The binder covered a largely hydrophobic stretch of β-sheet on a Nudix hydrolase from an unclassified Roseibium, together with the target's N-terminus, an arginine-bearing loop and the C-terminal segment. It was a helical minibinder of 92 residues that presented its second and third helices to this surface.

Target sequence: MTIGARVIVLNDKGQVLLVRHSYLKGWYLPGGGIDPGETAGEAAAREVLEEAGVRATEPPELLGLFLNKRGMGRDHVALYVLRDWEPTDVYLLPNREILEADFFDHGQLPEDVTDATRARLDEFSKGKLPTSSYW

Starting binder sequence: SKEIEKVFKEIEKLKKEIEKYLEELKKVAGEDNPTTKVVANFLKNIREDLEKYRKDGPELEEIRNFALIAKHLLQQLIILYKRAKAEKAANQ

This is the structural model for those sequences.
Amino acid sequence: MTIGARVIVLNDKGQVLLVRHSYLKGWYLPGGGIDPGETAGEAAAREVLEEAGVRATEPPELLGLFLNKRGMGRDHVALYVLRDWEPTDVYLLPNREILEADFFDHGQLPEDVTDATRARLDEFSKGKLPTSSYW
Amino acid sequence: SKEIEKVFKEIEKLKKEIEKYLEELKKVAGEDNPTTKVVANFLKNIREDLEKYRKDGPELEEIRNFALIAKHLLQQLIILYKRAKAEKAANQ
């Protein structure tokens, strides 16, 4: 089984940060695995910094824990929100793993965002995100 | 080894706490509630891997990786359920 962190990063306009990986099709919430010696919340903060040059100024807040049904039903997602952050000198710049990073209106998400990401963001924007469900 | 057994004991303590919350969730929301089913699946995944590792006698690196995953999963569940319980109490 696995667990990873995903992060809803919001700007002052309430837009959400999405990324395009060099090795995956489509747009995703920033995130990744949890390294030894860190909490899942610390992993969430580290991943948004690495992937988009976003530095958390307050810890990300845990929103829920989800079960990804794909495969064997053994992949888990800890979902966070980050509202308090500052840009760095590499803010939204592409790198080896990230082809694009940008903020999107909830009503104008890219067409190739995953169904899971679209569903979770819709639930979140409507105040209906459950604390535990399927991803 | 002692280090391996310490890891198993810690995971068992966290698992027991979530098992208690799952029983409360079954009583309040019912066994057929989607949230109840998903939490039961989280515990099922942990129990299966615990049983596998206890039976197979894992190498230290394998059990450390399992511990990383299992502890994070259980700790996030504990945070979510304690918060939900505290919010419910504050609204009464």

All structures and outcomes here were computed rather than measured, and real binding may differ.

At the start, binder Phe42, Leu73, Leu77 and Leu80 gathered around target Leu65, while binder Glu48 and Asp49 formed salt bridges with target Arg74. Each mutant was made from, and compared with, the best design so far, called the parent.

N45T changed a helix 2 asparagine that hydrogen-bonded to target Arg74, His76 and the backbone of Gly73. The mutation was predicted to boost binding and was carried forward. Thr45 gave up those bonds and rested against target Met1 and Arg74. Binder Tyr21, Pro34 and Thr35 gained contacts with target Thr131, Tyr134 and Ser132, respectively, while a few others lapsed, including the salt bridge from binder Glu48. The compact threonine may have let the binder settle toward the target's C-terminal segment.

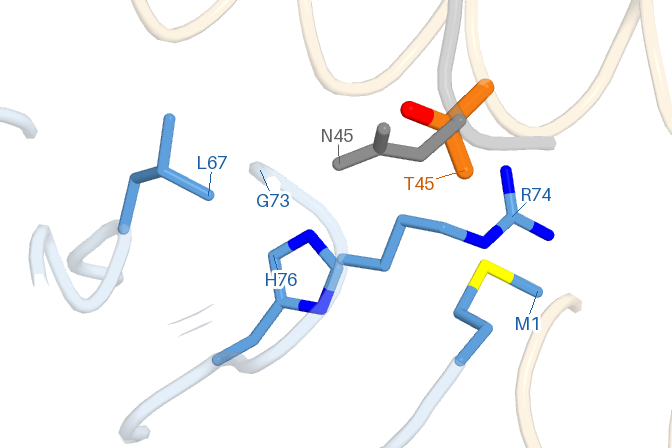
N45T, with the old side chain in gray, the new one in orange, and target Met1, Leu67, Gly73, Arg74 and His76 in blue. Only one of the repeated predictions is pictured each time, with dashes for its possible hydrogen bonds; the discussion ignores those that don't recur across predictions.

E48D, F66H and L77I altered a glutamate that grazed target Arg74, a phenylalanine on target Met1 and a leucine on target Leu65. Predicted affinity was far lower, and the binder could not be placed reliably. A more polar ring and a β-branched side chain could each have disturbed hydrophobic packing, but their effects were not separated.

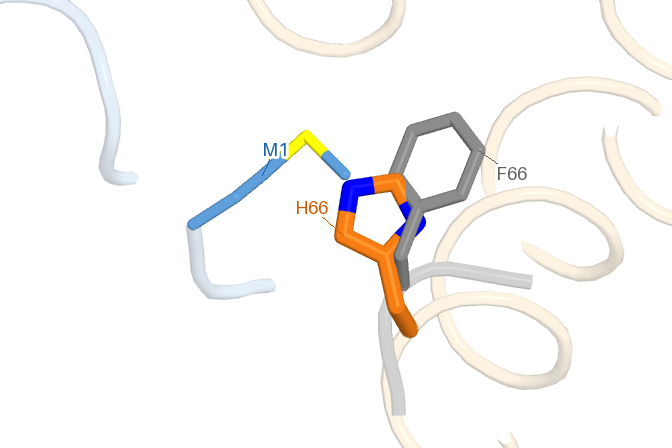
F66H beside target Met1.

V38I, D49S and L80M came together. In the parent, the valine touched target Leu67, Ser133 and Tyr134, the aspartate paired with target Arg74, and the leucine lay against target Leu62, Gly64, Leu65 and Thr131. The mutant was predicted to bind much worse, in a different pose. Ile38 now met target Leu62 and Leu63, Ser49 hydrogen-bonded to target His76, and Met80 only brushed target Leu62. Losing the salt bridge may have helped dislodge helix 2.

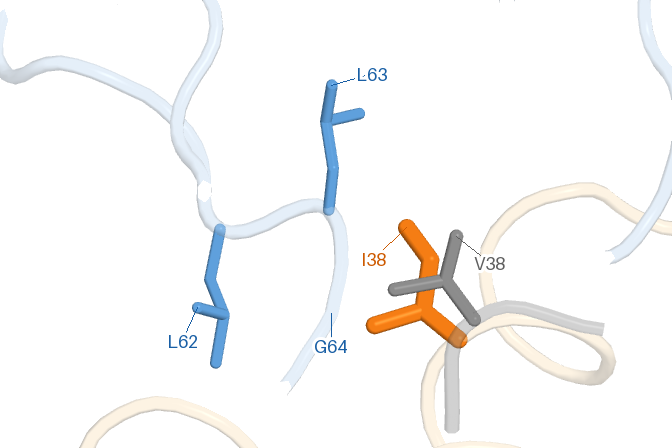
V38I near target Leu62, Leu63 and Gly64, with the parent overlaid on the mutant's pose.

H72D, I79A and R83K ran along helix 3, where the histidine contacted target Ile3, Ile34 and Thr39, the isoleucine covered target Leu62, and the arginine hydrogen-bonded to that leucine's backbone. The set was computed to be strongly unfavorable. The binder shifted, with Asp72 hydrogen-bonding to target Thr39, Tyr80 and the backbone of Gly41, while Ala79 and Lys83 found no lasting partner. The new polar bonds apparently could not replace the lost packing.

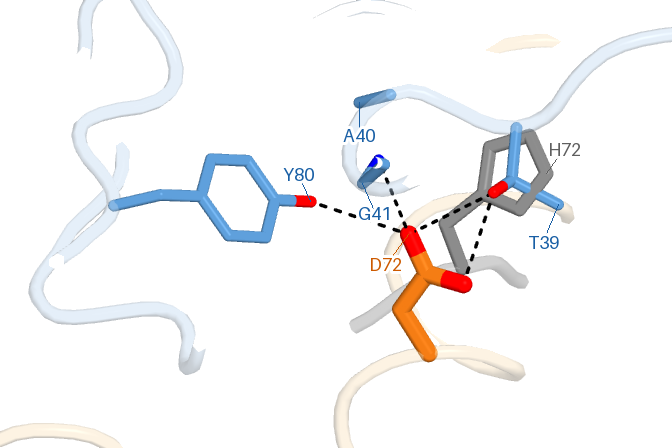
H72D near target Thr39, Ala40, Gly41 and Tyr80, with the parent overlaid on the mutant's pose.

I69V, Q76W and L80W involved an isoleucine on target Met1 and Thr2, a glutamine that touched target Ala40 and Leu62 and hydrogen-bonded to Tyr80, and the leucine over target Gly64. They were expected to hurt greatly, and no dependable pose emerged. Two tryptophans were probably too bulky where the helix lay close to the sheet.

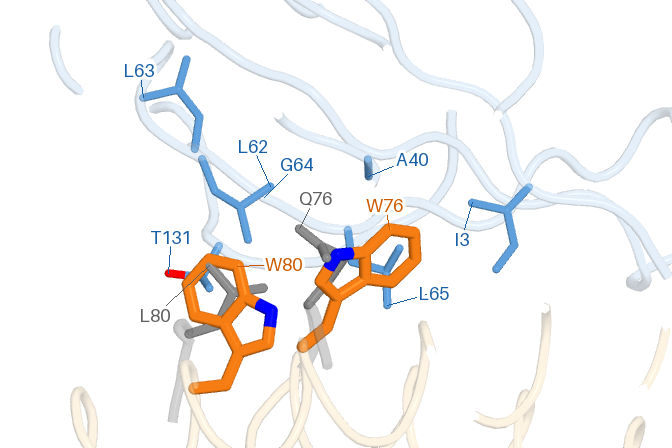
Q76W and L80W among target Ala40, Leu62, Gly64, Leu65 and Thr131.

P34A, F66M and L73G replaced a proline on target Tyr134, the phenylalanine on target Met1 and a leucine on target Leu65 and His76. This combination was predicted to diminish binding sharply. The binder moved, leaving Ala34 faintly touching target Asp89, Gly73 skimming target Leu93 and Pro94, and Met66 without a steady contact. Glycine was a plausible cause, since it removes a side chain and tends to destabilize helices, though it was not tested alone.

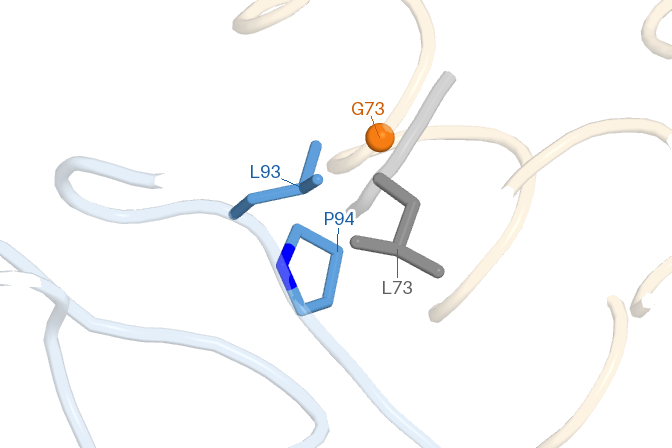
L73G near target Leu93 and Pro94, with the parent overlaid on the mutant's pose.

Y21M, E48L and Q76D changed the tyrosine bonded to target Thr131, the glutamate near target Arg74 and the glutamine between target Ala40, Leu62 and Tyr80. Predicted affinity was much lower, with no well-defined complex. Burying an aspartate's charge beside nonpolar target residues could have been costly, as could either accompanying mutation.

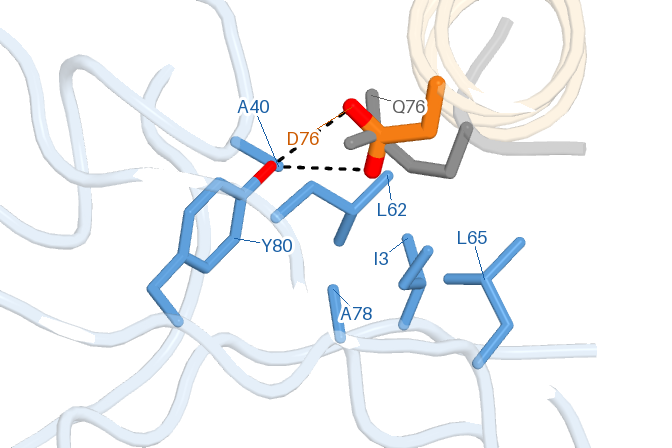
Q76D among target Ile3, Ala40, Leu62, Leu65, Ala78 and Tyr80.

I69V by itself trimmed one carbon from the side chain on target Met1 and Thr2. The mutant was predicted to bind far worse. Val69 kept both contacts and added target Ile3, but binder Tyr21 and Thr35 lost their hydrogen bonds to the target's C-terminal segment, and binder Pro34 left target Tyr134. The cost may therefore have arisen across the interface, through a small change in how the binder sat.

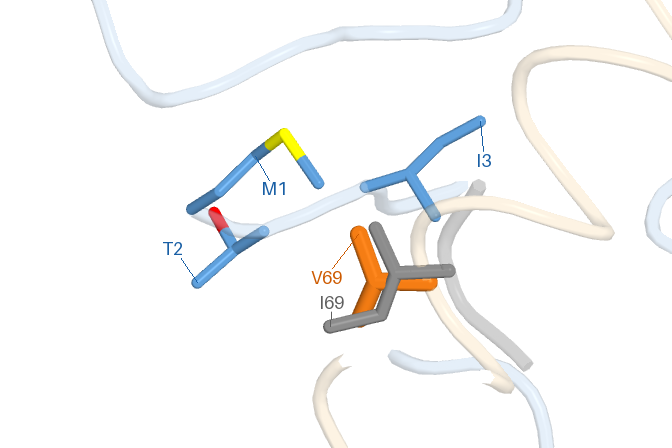
I69V beside target Met1, Thr2 and Ile3.

F42H, L77A and R83I affected a phenylalanine nestled among target Leu65, Phe66, Leu67 and His76, the leucine on target Leu65, and the arginine bonded to the backbone of target Leu62. The result was computed to be highly unfavorable, and the binder's position became uncertain. Making the hydrophobic center smaller and more polar while removing a hydrogen-bond donor likely took away too much.

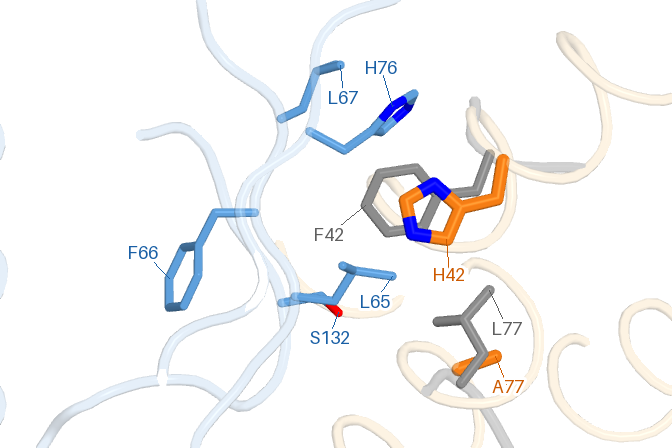
F42H and L77A overlaid on the parent's pose, near target Leu65, Phe66, Leu67, His76 and Ser132.

Y21Q exchanged the helix 1 tyrosine that hydrogen-bonded to target Thr131. It was expected to hurt binding severely. Gln21 made no persistent contact with the target. Glutamine can also form hydrogen bonds, but it probably lacked the reach, and the ring may additionally have supported the binder's own fold.

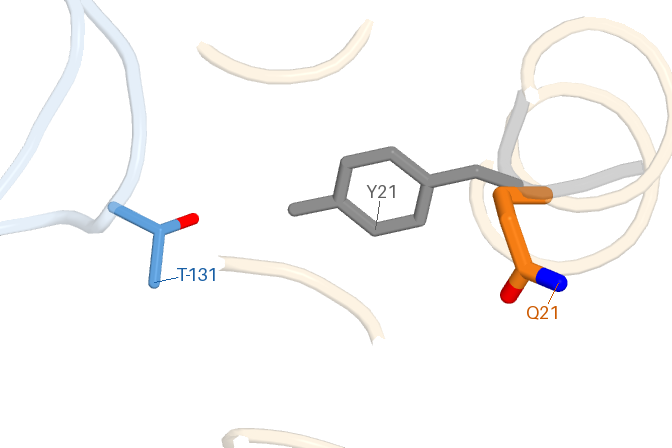
Y21Q with target Thr131.

L80W, this time alone, enlarged the leucine against target Leu62, Gly64, Leu65 and Thr131. Predicted affinity was far lower, and no convincing pose was found. The shallow space over the target's glycine seemed to accommodate leucine but not an indole ring.

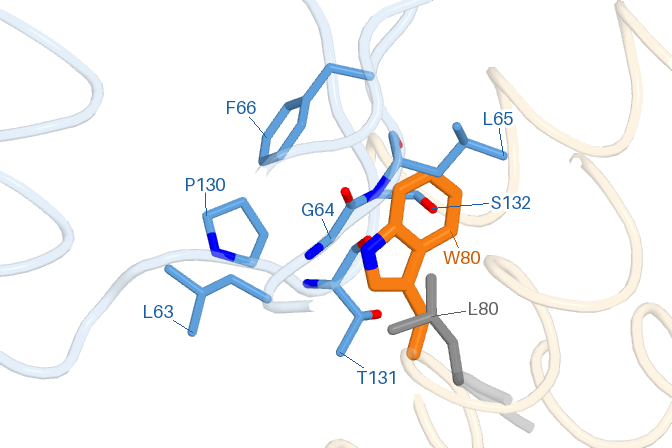
L80W overlaid on the parent's pose, near target Gly64, Leu65, Pro130 and Thr131.

L73W, L80E and R83K changed the leucine on target Leu65 and His76, the leucine over target Gly64 and the arginine at target Leu62. Together they were predicted to diminish binding greatly, leaving no trustworthy placement. Crowding at binder position 73 and a buried charge at 80 were both reasonable explanations.

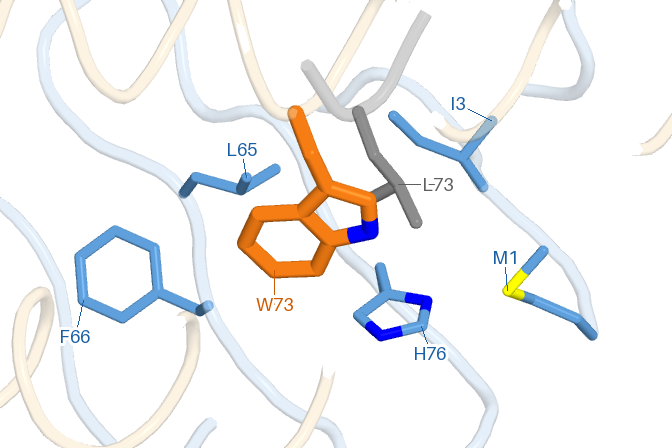
L73W overlaid on the parent's pose, near target Met1, Ile3, Leu65, Phe66 and His76.

L73M put an unbranched side chain in place of the leucine on target Leu65 and His76. The mutant was predicted to bind much worse. Met73 kept both partners, while binder Ile46 regained a starting contact with target Met1 and binder Glu48 again paired with target Arg74. These contacts did not explain the large drop.

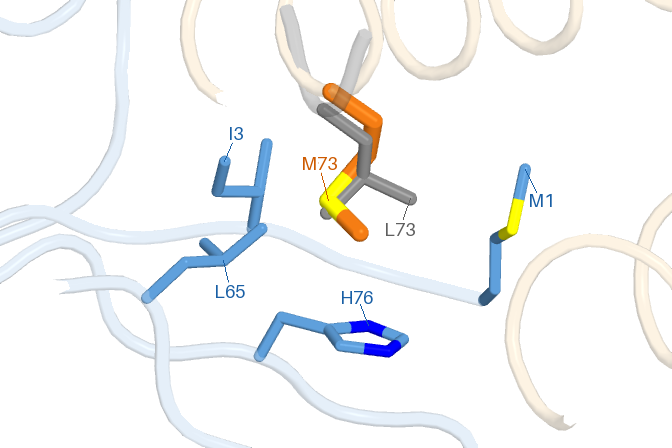
L73M among target Met1, Ile3, Leu65 and His76.

E48I replaced the glutamate that made only glancing contact with target Arg74. It was computed to be strongly unfavorable, and the complex could not be modelled with confidence. The acid may have attracted the arginine even without a steady salt bridge, or isoleucine may have suited this part of the helix poorly.

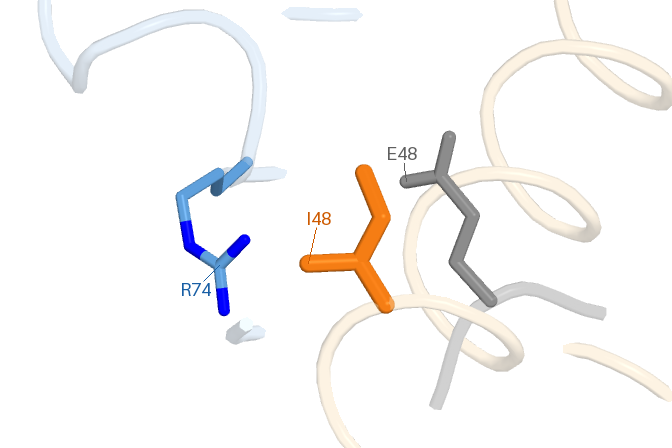
E48I with target Arg74.

T45K swapped the threonine on target Met1 and Arg74 for lysine. Predicted affinity was much lower, with no settled pose. A long, positively charged side chain probably crowded or repelled the target's arginine.

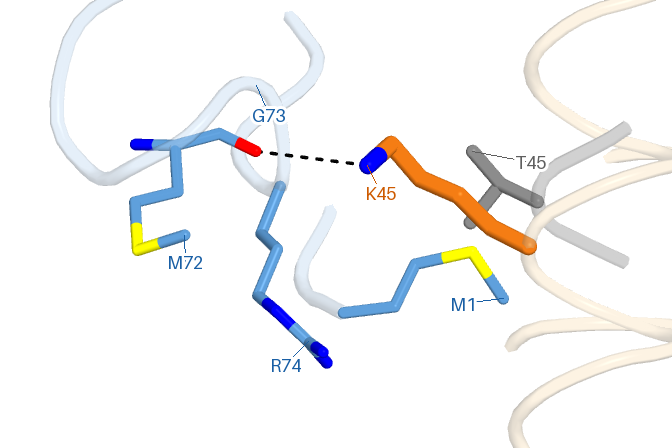
T45K near target Met1, Met72, Gly73 and Arg74.

N41M changed an asparagine lying against target Leu67. Predicted binding was essentially unchanged, and the parent, still carrying only N45T, was retained. Met41 kept the same partner. Binder Ile69 picked up target Ile3, while binder Pro34, Val38 and Thr45 each lost a contact, so gains and losses may have cancelled.

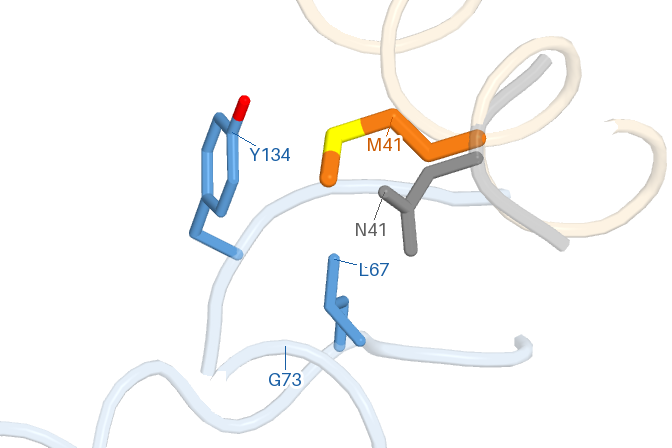
N41M near target Leu67, Gly73 and Tyr134.

K16A, I69V and Q76L altered a helix 1 lysine with no regular target contact, the isoleucine on target Met1 and Thr2, and the glutamine that touched target Ala40 and Leu62 and bonded to Tyr80. This mutant was predicted to bind better and became the parent. Leu76 gave up the hydrogen bond and nestled against target Ala40, Leu62 and Leu65, Val69 added target Ile3, and Ala16 stayed off the interface. Binder Thr45 lost target Met1, and binder His72 lost target Thr39. Leucine plausibly matched its nonpolar surroundings better than glutamine, but no single mutation could be credited. Since I69V alone had been strongly unfavorable in the predictions, its companions appeared to offset or alter its effect.

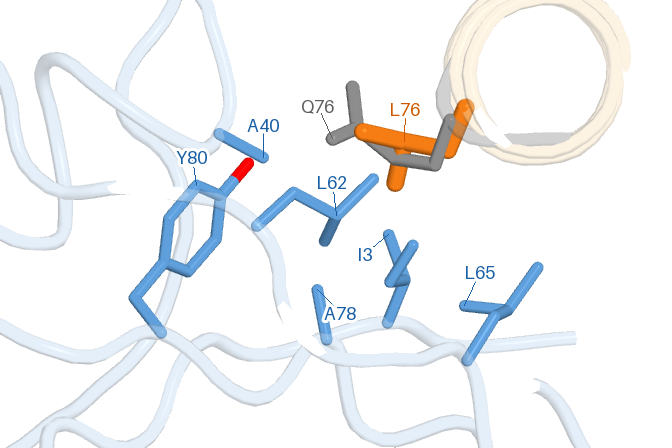
Q76L among target Ile3, Ala40, Leu62, Leu65, Ala78 and Tyr80.

L25F, T35N and L68D changed two leucines without steady target contacts and a threonine that touched target Ser132 and bonded to its backbone. They were expected to hurt greatly and were not kept. Asn35 preserved those interactions and added a hydrogen bond to target Thr131, while Phe25 and Asp68 stayed out of steady contact. Among other shifts, binder Pro34 lost target Tyr134, and binder Val38 and Asn41 lost target Leu67. Replacing the leucines may have disturbed the helical bundle, although the asparagine could also have contributed.

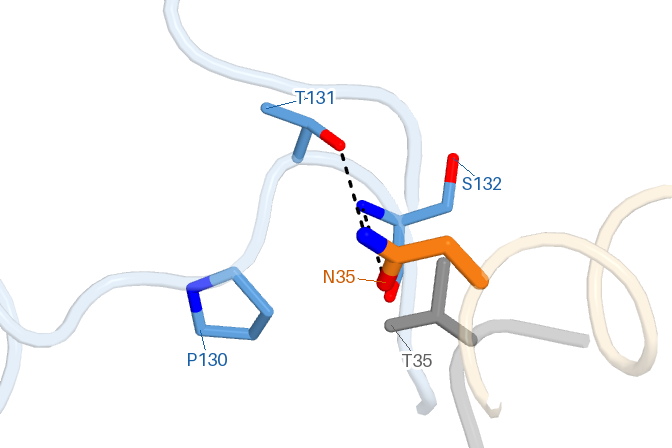
T35N beside target Pro130, Thr131 and Ser132.

The best design overall carried K16A, N45T, I69V and Q76L. It was predicted to bind far better than the starting design, and its interface was modelled with confidence.

Final binder sequence: SKEIEKVFKEIEKLKAEIEKYLEELKKVAGEDNPTTKVVANFLKTIREDLEKYRKDGPELEEIRNFALVAKHLLQLLIILYKRAKAEKAANQ

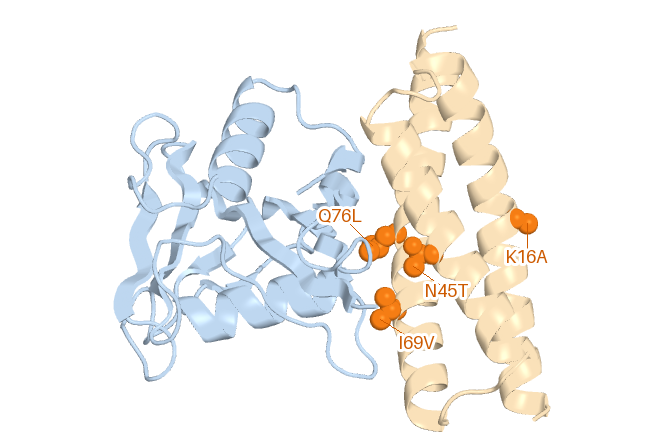
The final complex, with the target in pale blue, the binder in pale orange and the side chains that differ from the start as orange spheres.

The predictions favored a closely fitted hydrophobic center over target Leu62 and Leu65. The binder supplied it with an aromatic Phe42, leucines at 73, 76, 77 and 80, and Ile79. Shape appeared to matter as well as hydrophobicity, because methionine at 73 or tryptophan at 80 was enough to lower predicted affinity greatly. Binder Phe66, Val69 and His72 covered the target's N-terminal residues, with the valine favored only in the company of K16A and Q76L.

Around that center, the favored binder had a small, neutral threonine at 45 and acids at 48 and 49 near target Arg74. Its Tyr21, Pro34, Thr35 and Val38 held the target's C-terminal segment, and its Arg83 reached the backbone of target Leu62. Binder position 41 accepted either asparagine or methionine. The predictions argued against placing a positive charge beside target Arg74, making binder Glu48 hydrophobic or shortening binder Tyr21. On the weaker evidence of combined mutations, they also argued against introducing charges or cavities into the hydrophobic face of helix 3.